A surface that mixes charged and nonpolar side chains poses a double problem for a binder: the nonpolar groups need a close-fitting cover, while any charge removed from water needs a new partner. The surface considered here, formed by helices, strands and loops, belongs to a monooxygenase from a Candidatus Bathyarchaeota archaeon, and the binder is a nanobody. All structures and binding outcomes described are computed, and none has been measured.

Target sequence: MRVLQVRFKFKVPRAELEKSILEVAPKFRPGGEVQGLLWKIWLINESESLLSGIYLFKDEASVETYLRGELFSALKKNPTISDLEVKIFEILREPTKITHGPIE

Starting nanobody: QVKLQESGGGLVQPGGSLRLSCASSVPSRDVLDSGWYRQAPGKQRELVAGINSLGGTDYADSVKGRFTISRDDAKNTVFLQMNSLTTEDTAVYYCNAAALLSRVMQDYWGQGTQVTVSS

Here is the predicted structure of the unmutated complex.
């Protein structure tokens, strides 16, 4: 399992951003367009104009497939965002289980 | 260090053609996508053409049908074929690559190459 973190600044009002998010979110359903995605948490800090996603993938190959796919490519090309950051993390499984992190 | 090196810019008459090249020190397997951007004096840098690792391409409306992006993965090189050039295409052209290195994505830019279209 791997965790993908994606974060960026947005240049549009929150209401416009949330409308766009709700249109694209169904593509991230289990069994949807993003193979190997188990779940995604969508995060916002409006005062810093930050949007973030925390993704649980079954493996690193699935993360890399997503990052090379058209859905993520469209995000990279979107002129309404800046400061795009992407990081892949290993999970410390035992402490995550102790604190009931949703990896099961 | 990652380096991108543009070549192929220059002076050309309206209606002419140029082919830009971007040689990369990043192996193609680490590149997520590549692109060409341009910046004319007093304007913001704009995307001209992009190519992703699956071969999907994207073009600015102003260049569709005239410009073609391509790549040679064996040579780690991305090309921009520019046909039917007009004075509106005069700009500094920059190549860009987004690469995934050590589980972190980074953007890299070349130094730019000048394209000038004038009679």
């Amino acid at each position: 399992m791997r965790v993908l973190q994606v974060r960026f600044k947005f240049k549009v009002p929150r209401a416009e951003l949330e409308k766009s998010i709700l249109e694209v979110a169904p593509k991230f359903r289990p069994g949807g367009e993003v193979q190997g995605l188990l779940w995604k948490i969508w995060l916002i800090n409006e005062s810093e104009s930050l949007l973030s996603g925390i993704y649980l993938f079954k493996d690193e190959a699935s993360v890399e497939t997503y990052l090379r796919g058209e859905l993520f490519s469209a995000l990279k090309k979107n002129p309404t965002i800046s400061d795009l950051e992407v990081k892949i993390f290993e999970i410390l499984r035992e402490p995550t289980k102790i604190t009931h992190g949703p990896i099961e | 260090q990652v380096k991108l090196q543009e070549s192929g810019g220059g002076l050309v008459q309206p209606g002419g053609s140029l082919r830009l090249s971007c040689a990369s020190s990043v192996p193609s397997r680490d590149v997520l996508d590549s692109g060409w951007y341009r910046q004319a004096p007093g304007k913001q840098r704009e995307l001209v053409a992009g190519i992703n690792s699956l071969g999907g391409t994207d073009y600015a409306d102003s260049v569709k049908g005239r410009f073609t992006i391509s790549r040679d993965d064996a040579k780690n090189t991305v090309f921009l074929q520019m046909n039917s050039l007009t004075t509106e295409d005069t700009a500094v052209y920059y190549c860009n690559a987004a690469a995934l290195l050590s589980r972190v994505m980074q953007d890299y830019w070349g130094q730019g190459t000048q394209v000038t279209v004038s009679s």

Residues are numbered sequentially along each chain, without an antibody numbering scheme. Every replacement is in the nanobody, and each variant is compared with the template, the best design up to that point.

Met105Phe, in CDR3, is predicted to diminish binding sharply. Methionine rests against the target's Phe72, Leu84 and Val86, and its backbone hydrogen-bonds to that of Val86. With phenylalanine, no reliable complex emerges. A rigid ring may be unable to follow a contour that a flexible chain can fit.

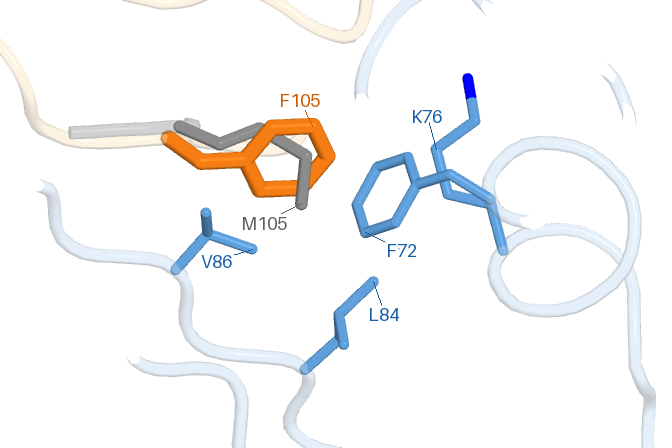
Met105Phe beside target Phe72, Leu84 and Val86, with the old side chain gray, the new one orange and target residues blue. Dashes in these pictures mark polar contacts in a single prediction; the text counts only contacts that most of the models share.

Arg29Ser/Arg103Lys also brings a large predicted loss. In CDR1, Arg29 bonds through its backbone to target Arg68. In CDR3, Arg103 forms salt bridges with target Glu60 and Glu90 and pairs its backbone with Ile88, despite the like charge of nearby Arg2. Lysine keeps the charge but lacks the broad guanidinium group, which may matter, although the variant's placement is too uncertain to separate the replacements.

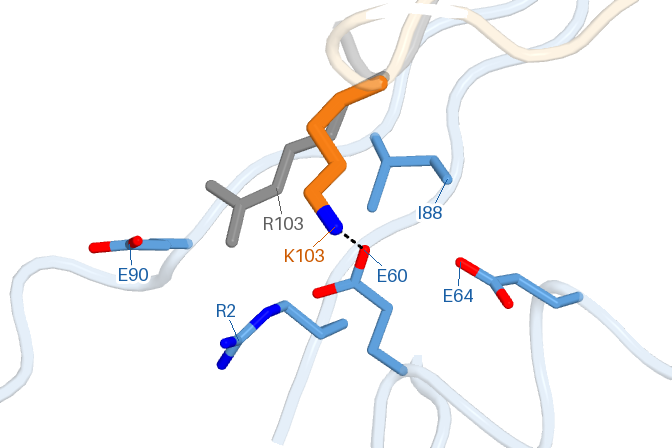
Arg103Lys with target Arg2, Glu60, Ile88 and Glu90.

For Arg29Val/Leu32Val/Ser53Val/Leu100Phe, predicted binding falls steeply. In the template, Leu32 of CDR1 lies against target Leu67 and Arg68, Ser53 of CDR2 hydrogen-bonds to Arg68, and Leu100 of CDR3 nestles among Glu64, Leu67 and Ile88. Shortening one leucine, enlarging the other and removing the hydroxyl could each contribute, and no dependable arrangement remains.

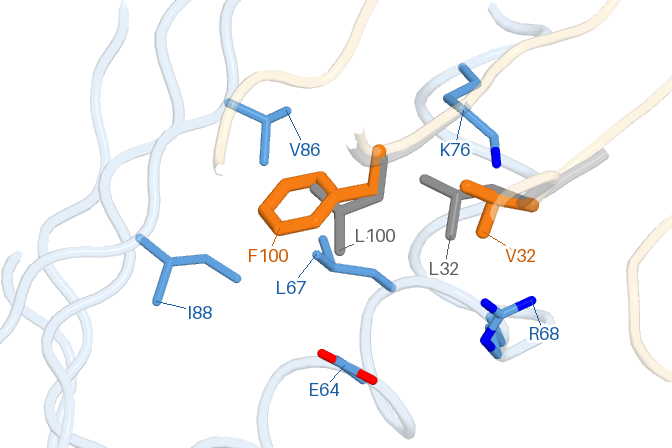
Leu100Phe and Leu32Val laid onto the template's pose, near target Glu64, Leu67, Arg68 and Ile88.

Arg29Trp/Val31Asp/Gly56Tyr/Arg103Asp is predicted to diminish binding greatly. Val31, like Arg29, offers its backbone to target Arg68, while Gly56 of CDR2 only grazes Glu70. The variant cannot be docked with confidence. Aspartate at 103 would face the target glutamates that arginine complements, making repulsion one plausible cause.

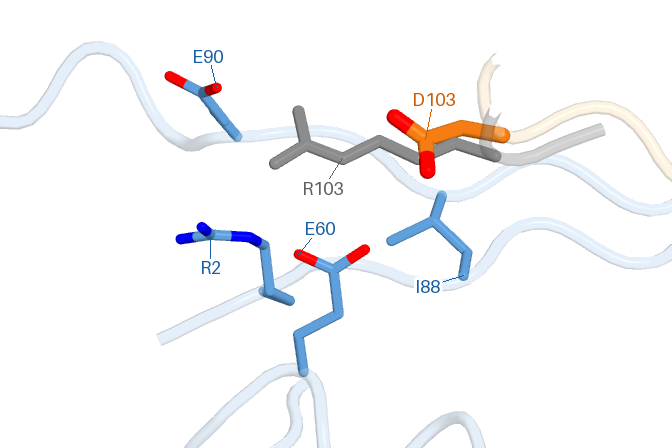
Arg103Asp laid onto the template's pose, with target Arg2, Glu60, Ile88 and Glu90.

Leu32Ile/Leu54Ile/Asp58Ser/Leu100Tyr leaves predicted binding far weaker, with no settled complex. The CDR2 residues are peripheral, Leu54 brushing target Arg68 and Gly69, and Asp58 brushing Lys77. Suspicion therefore falls more on positions 32 and 100, where altered branching and an added ring could disturb packing around target Leu67.

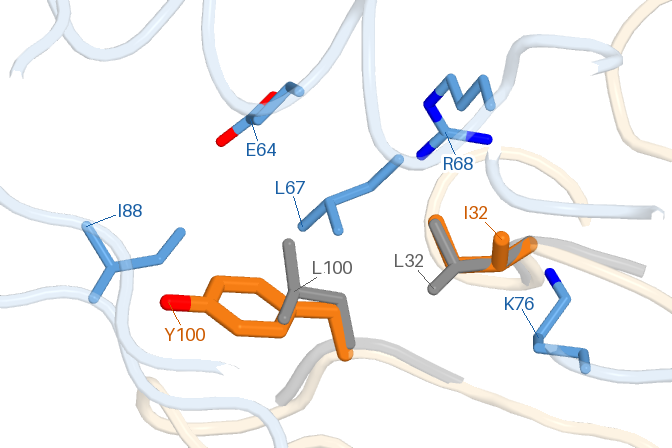
Leu100Tyr and Leu32Ile laid onto the template's pose, near target Glu64, Leu67, Arg68 and Ile88.

Asp33Glu, in CDR1, leaves predicted binding essentially unchanged. Aspartate lies against target Lys76 and forms a salt bridge with it. The longer glutamate reaches Ser73 and Lys77 instead, apparently trading one set of partners for an equivalent one.

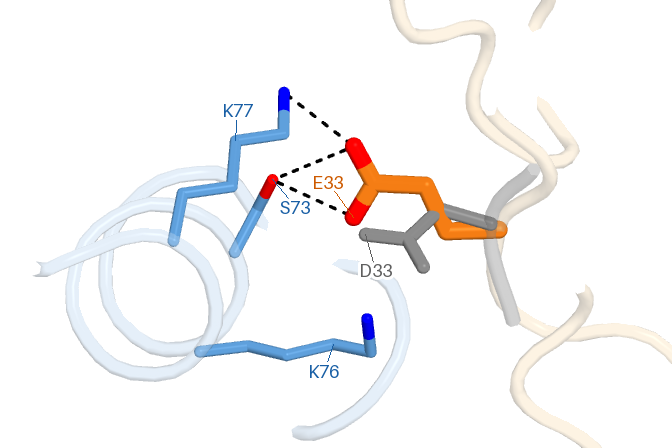
Asp33Glu with target Ser73, Lys76 and Lys77.

Arg29Glu makes no appreciable difference to predicted binding. The hydrogen bond to target Arg68 survives the charge reversal, as suits a main-chain contact. The starting design remains the template.

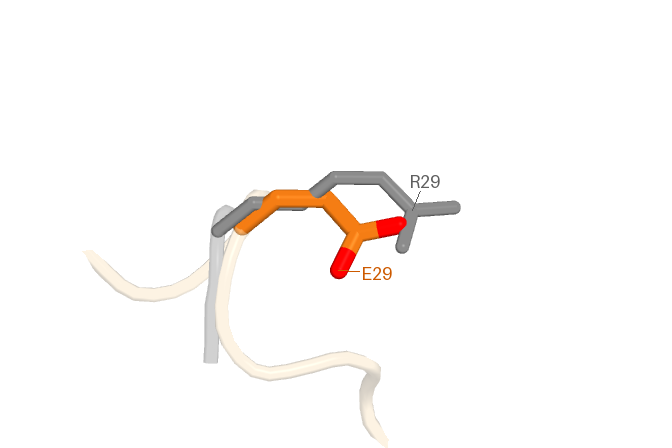
Arg29Glu, with no target residue close enough to be drawn.

Arg29Ser/Asp30Asn/Asn52Leu/Ala98Asp is predicted to boost binding and becomes the template. Ser29 retains the backbone bond, and Asn30 gives up a marginal contact with target Arg68. In CDR2, Leu52 packs against Glu70 where asparagine hydrogen-bonded to it. In CDR3, Asp98 forms a salt bridge with Lys76, which alanine did not engage. The new ion pair and packing are plausible contributors, but neither is isolated.

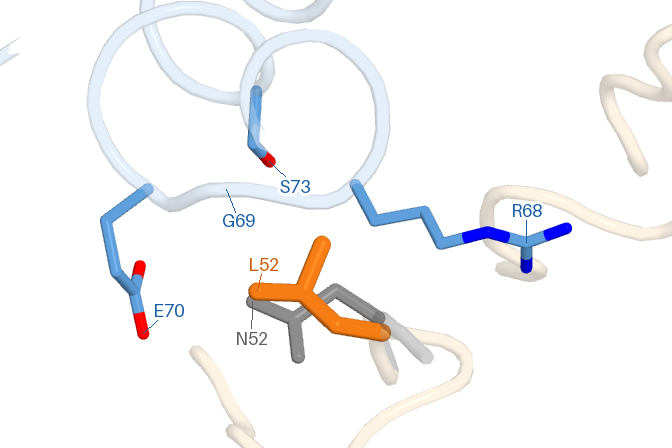
Asn52Leu with target Arg68, Gly69, Glu70 and Ser73.

With Leu52Met/Ser53Lys, predicted binding diminishes. Methionine spreads across target Gly69, Glu70 and Ser73, and the binder's Asp33 gains contacts with Ser73 and Lys76. However, Lys53 loses serine's hydrogen bond to Arg68 and brings a like charge near it, while Val31 loses its backbone bond to that arginine. The added contacts seem not to repay these losses.

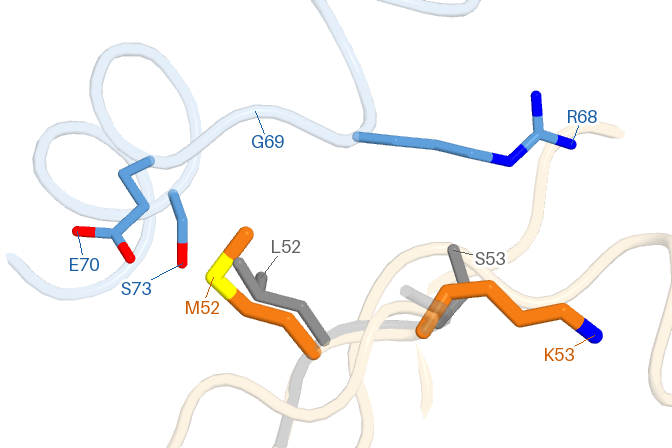
Leu52Met/Ser53Lys with target Arg68, Gly69, Glu70 and Ser73.

Asp33Glu, applied to the present template, is predicted to boost binding greatly and is carried forward. Where aspartate paired with target Lys76 alone, glutamate packs and forms salt bridges with both Lys76 and Lys77, and hydrogen-bonds to Ser73. The binder's Asp98 also settles against Lys76. Since this replacement was neutral earlier, its value evidently depends on context, perhaps on Asp98 helping to position Lys76.

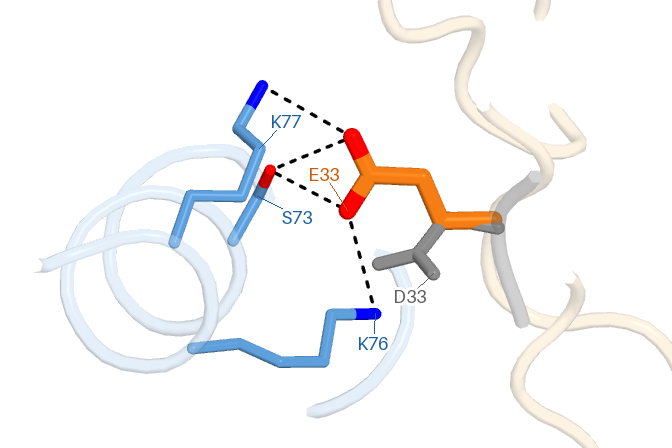
Asp33Glu with target Ser73, Lys76 and Lys77.

A steep predicted loss follows Val31Met/Ser53Tyr/Asp98Asn/Leu100Tyr. The variant neutralizes a partner of target Lys76, enlarges residues that bond to Arg68 and puts a ring at the Leu67 and Ile88 patch. No trustworthy complex results, so the blame cannot be apportioned.

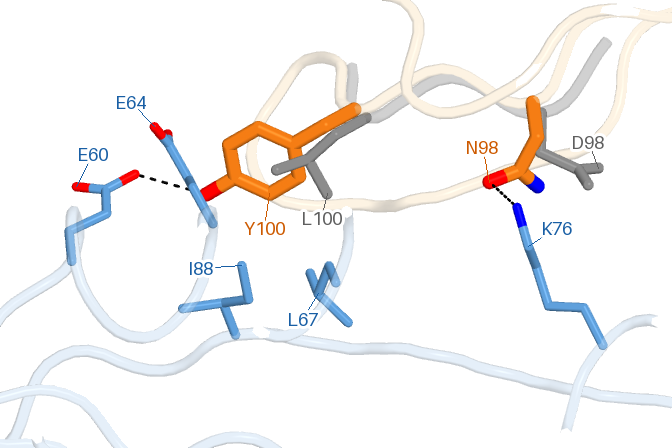
Leu100Tyr and Asp98Asn with target Glu64, Leu67, Lys76 and Ile88.

Ser29Ala/Val31Ile/Leu52Phe/Leu100Phe is likewise predicted to diminish binding severely, leaving the binder's position unresolved. The backbone bonds from positions 29 and 31 to target Arg68 could in principle survive. Crowding is a likelier explanation, since rings replace the leucines lying against target Glu70 and Leu67.

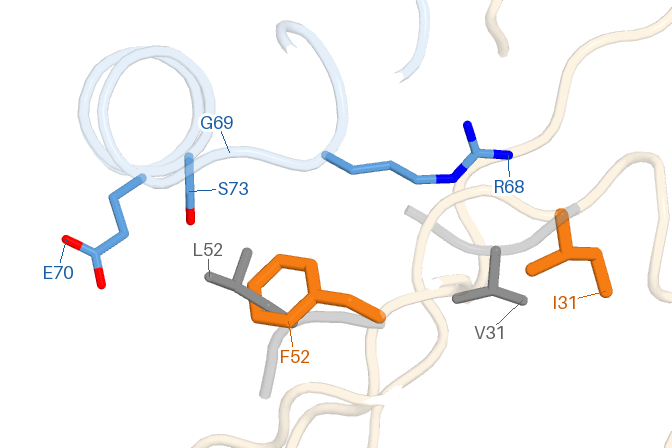
Leu52Phe and Val31Ile with target Arg68, Gly69, Glu70 and Ser73.

Glu33Asp/Leu52Asn restores the starting residues at these positions, and predicted binding drops markedly. Asp33 keeps the salt bridge to target Lys76 but loses Ser73 and Lys77, while Asn52 exchanges packing on Glu70 for a hydrogen bond. The binder's Leu32 also parts from Leu67, and framework Leu47 from Lys77. This supports the importance of glutamate's reach, though the share due to position 52 is unknown.

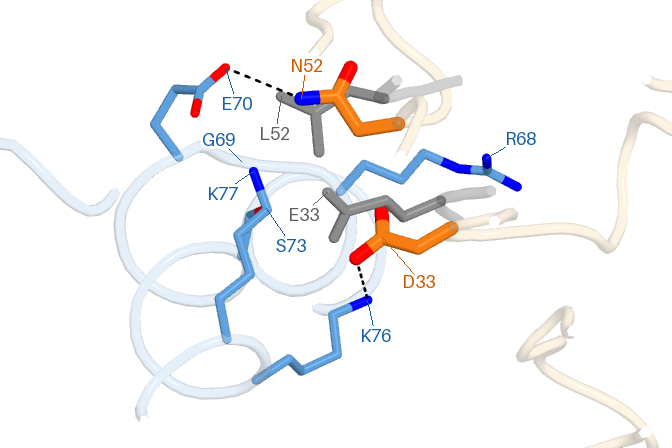
Glu33Asp/Leu52Asn with target Glu70, Ser73, Lys76 and Lys77.

Ser29Arg/Val31Ile/Ser53Ile/Asp98Gly yields much weaker predicted binding and no convincing complex. Arginine at 29 was compatible with the backbone bond in the starting design. More likely causes are the loss of the hydroxyl that meets target Arg68 and of the carboxylate that meets Lys76.

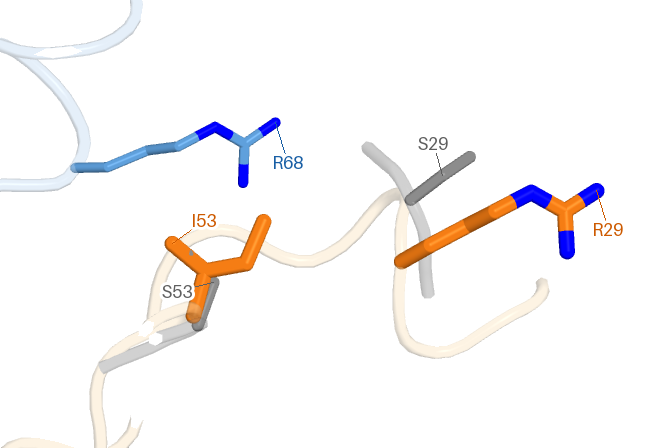
Ser53Ile and Ser29Arg laid onto the template's pose, with target Arg68.

Gly56Lys/Asp107Ser is predicted to boost binding, and both replacements enter the template. Glycine had no steady partner, whereas Lys56 lies along target Glu70 and forms a salt bridge with it. The binder's Glu33 loses its packing on Lys76 but keeps the ion pair. Position 107, in CDR3, has no lasting target contact before or after, so lysine is the likelier source of the gain, although an indirect effect of serine remains possible.

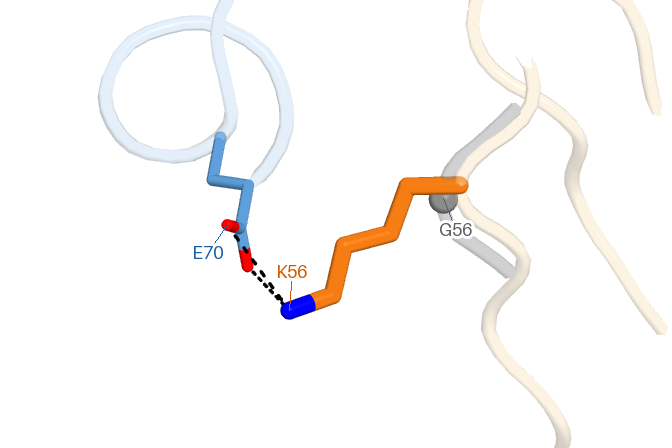
Gly56Lys with target Glu70.

For Glu33Leu/Ser53Glu/Leu100Tyr/Met105Leu, the prediction is a large loss of binding. Leucine at 33 cannot pair with target Lys76 and Lys77, the serine bonded to Arg68 is gone, and both nonpolar CDR3 anchors change shape. Without a credible complex, these effects cannot be disentangled.

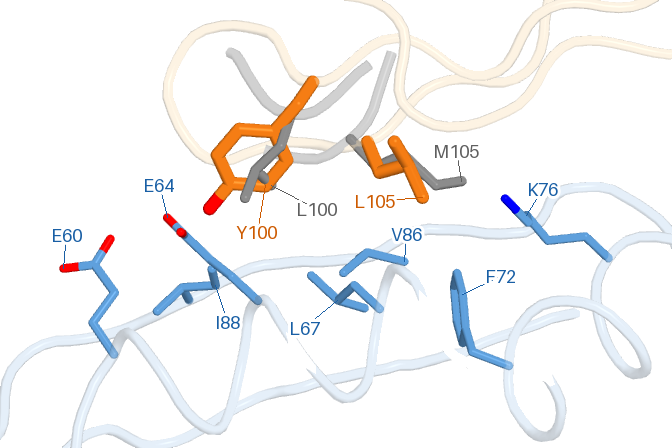
Met105Leu and Leu100Tyr with target Leu67, Phe72, Val86 and Ile88.

The best design overall carries Arg29Ser/Asp30Asn/Asp33Glu/Asn52Leu/Gly56Lys/Ala98Asp/Asp107Ser. It is predicted to bind far better than the starting nanobody, through a confidently modelled interface.

Final nanobody: QVKLQESGGGLVQPGGSLRLSCASSVPSSNVLESGWYRQAPGKQRELVAGILSLGKTDYADSVKGRFTISRDDAKNTVFLQMNSLTTEDTAVYYCNADALLSRVMQSYWGQGTQVTVSS

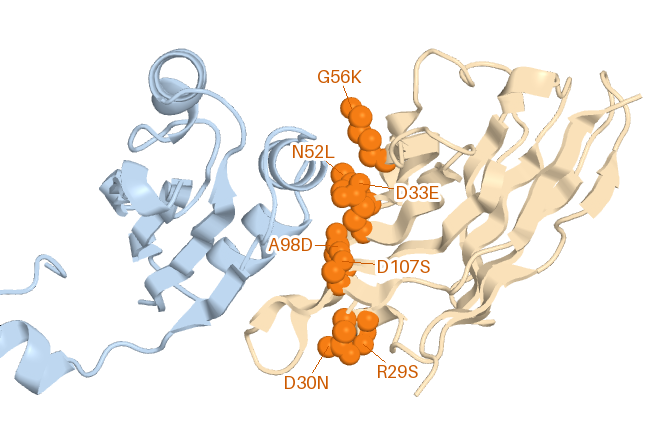
The final complex, with the target pale blue, the binder pale orange and side chains that differ from the start as orange spheres.

The predictions favor a binder that matches this target's charges locally. Target Lys76 and Lys77 call for carboxylates: glutamate at binder position 33, long enough to reach both, supported by Asp98 at Lys76 and Asp58 at Lys77. Target Glu70 suits leucine at 52 for packing and lysine at 56 for charge, while Glu60 and Glu90 suit arginine at 103. Target Arg68 is held by the small hydroxyl side chain of Ser53 and the backbone at 29 and 31, with varied side chains tolerated at 29.

For the nonpolar surface, the predictions favor Leu32 and Leu100 around target Leu67, and flexible Met105 against Phe72, Leu84 and Val86, with the CDR3 backbone paired to the target strand. They disfavor phenylalanine at 105 and shortening Glu33 in this setting. Aromatic rings at 100, larger residues at 53 and replacement of Arg103 also appear best avoided, though these were examined only alongside other changes.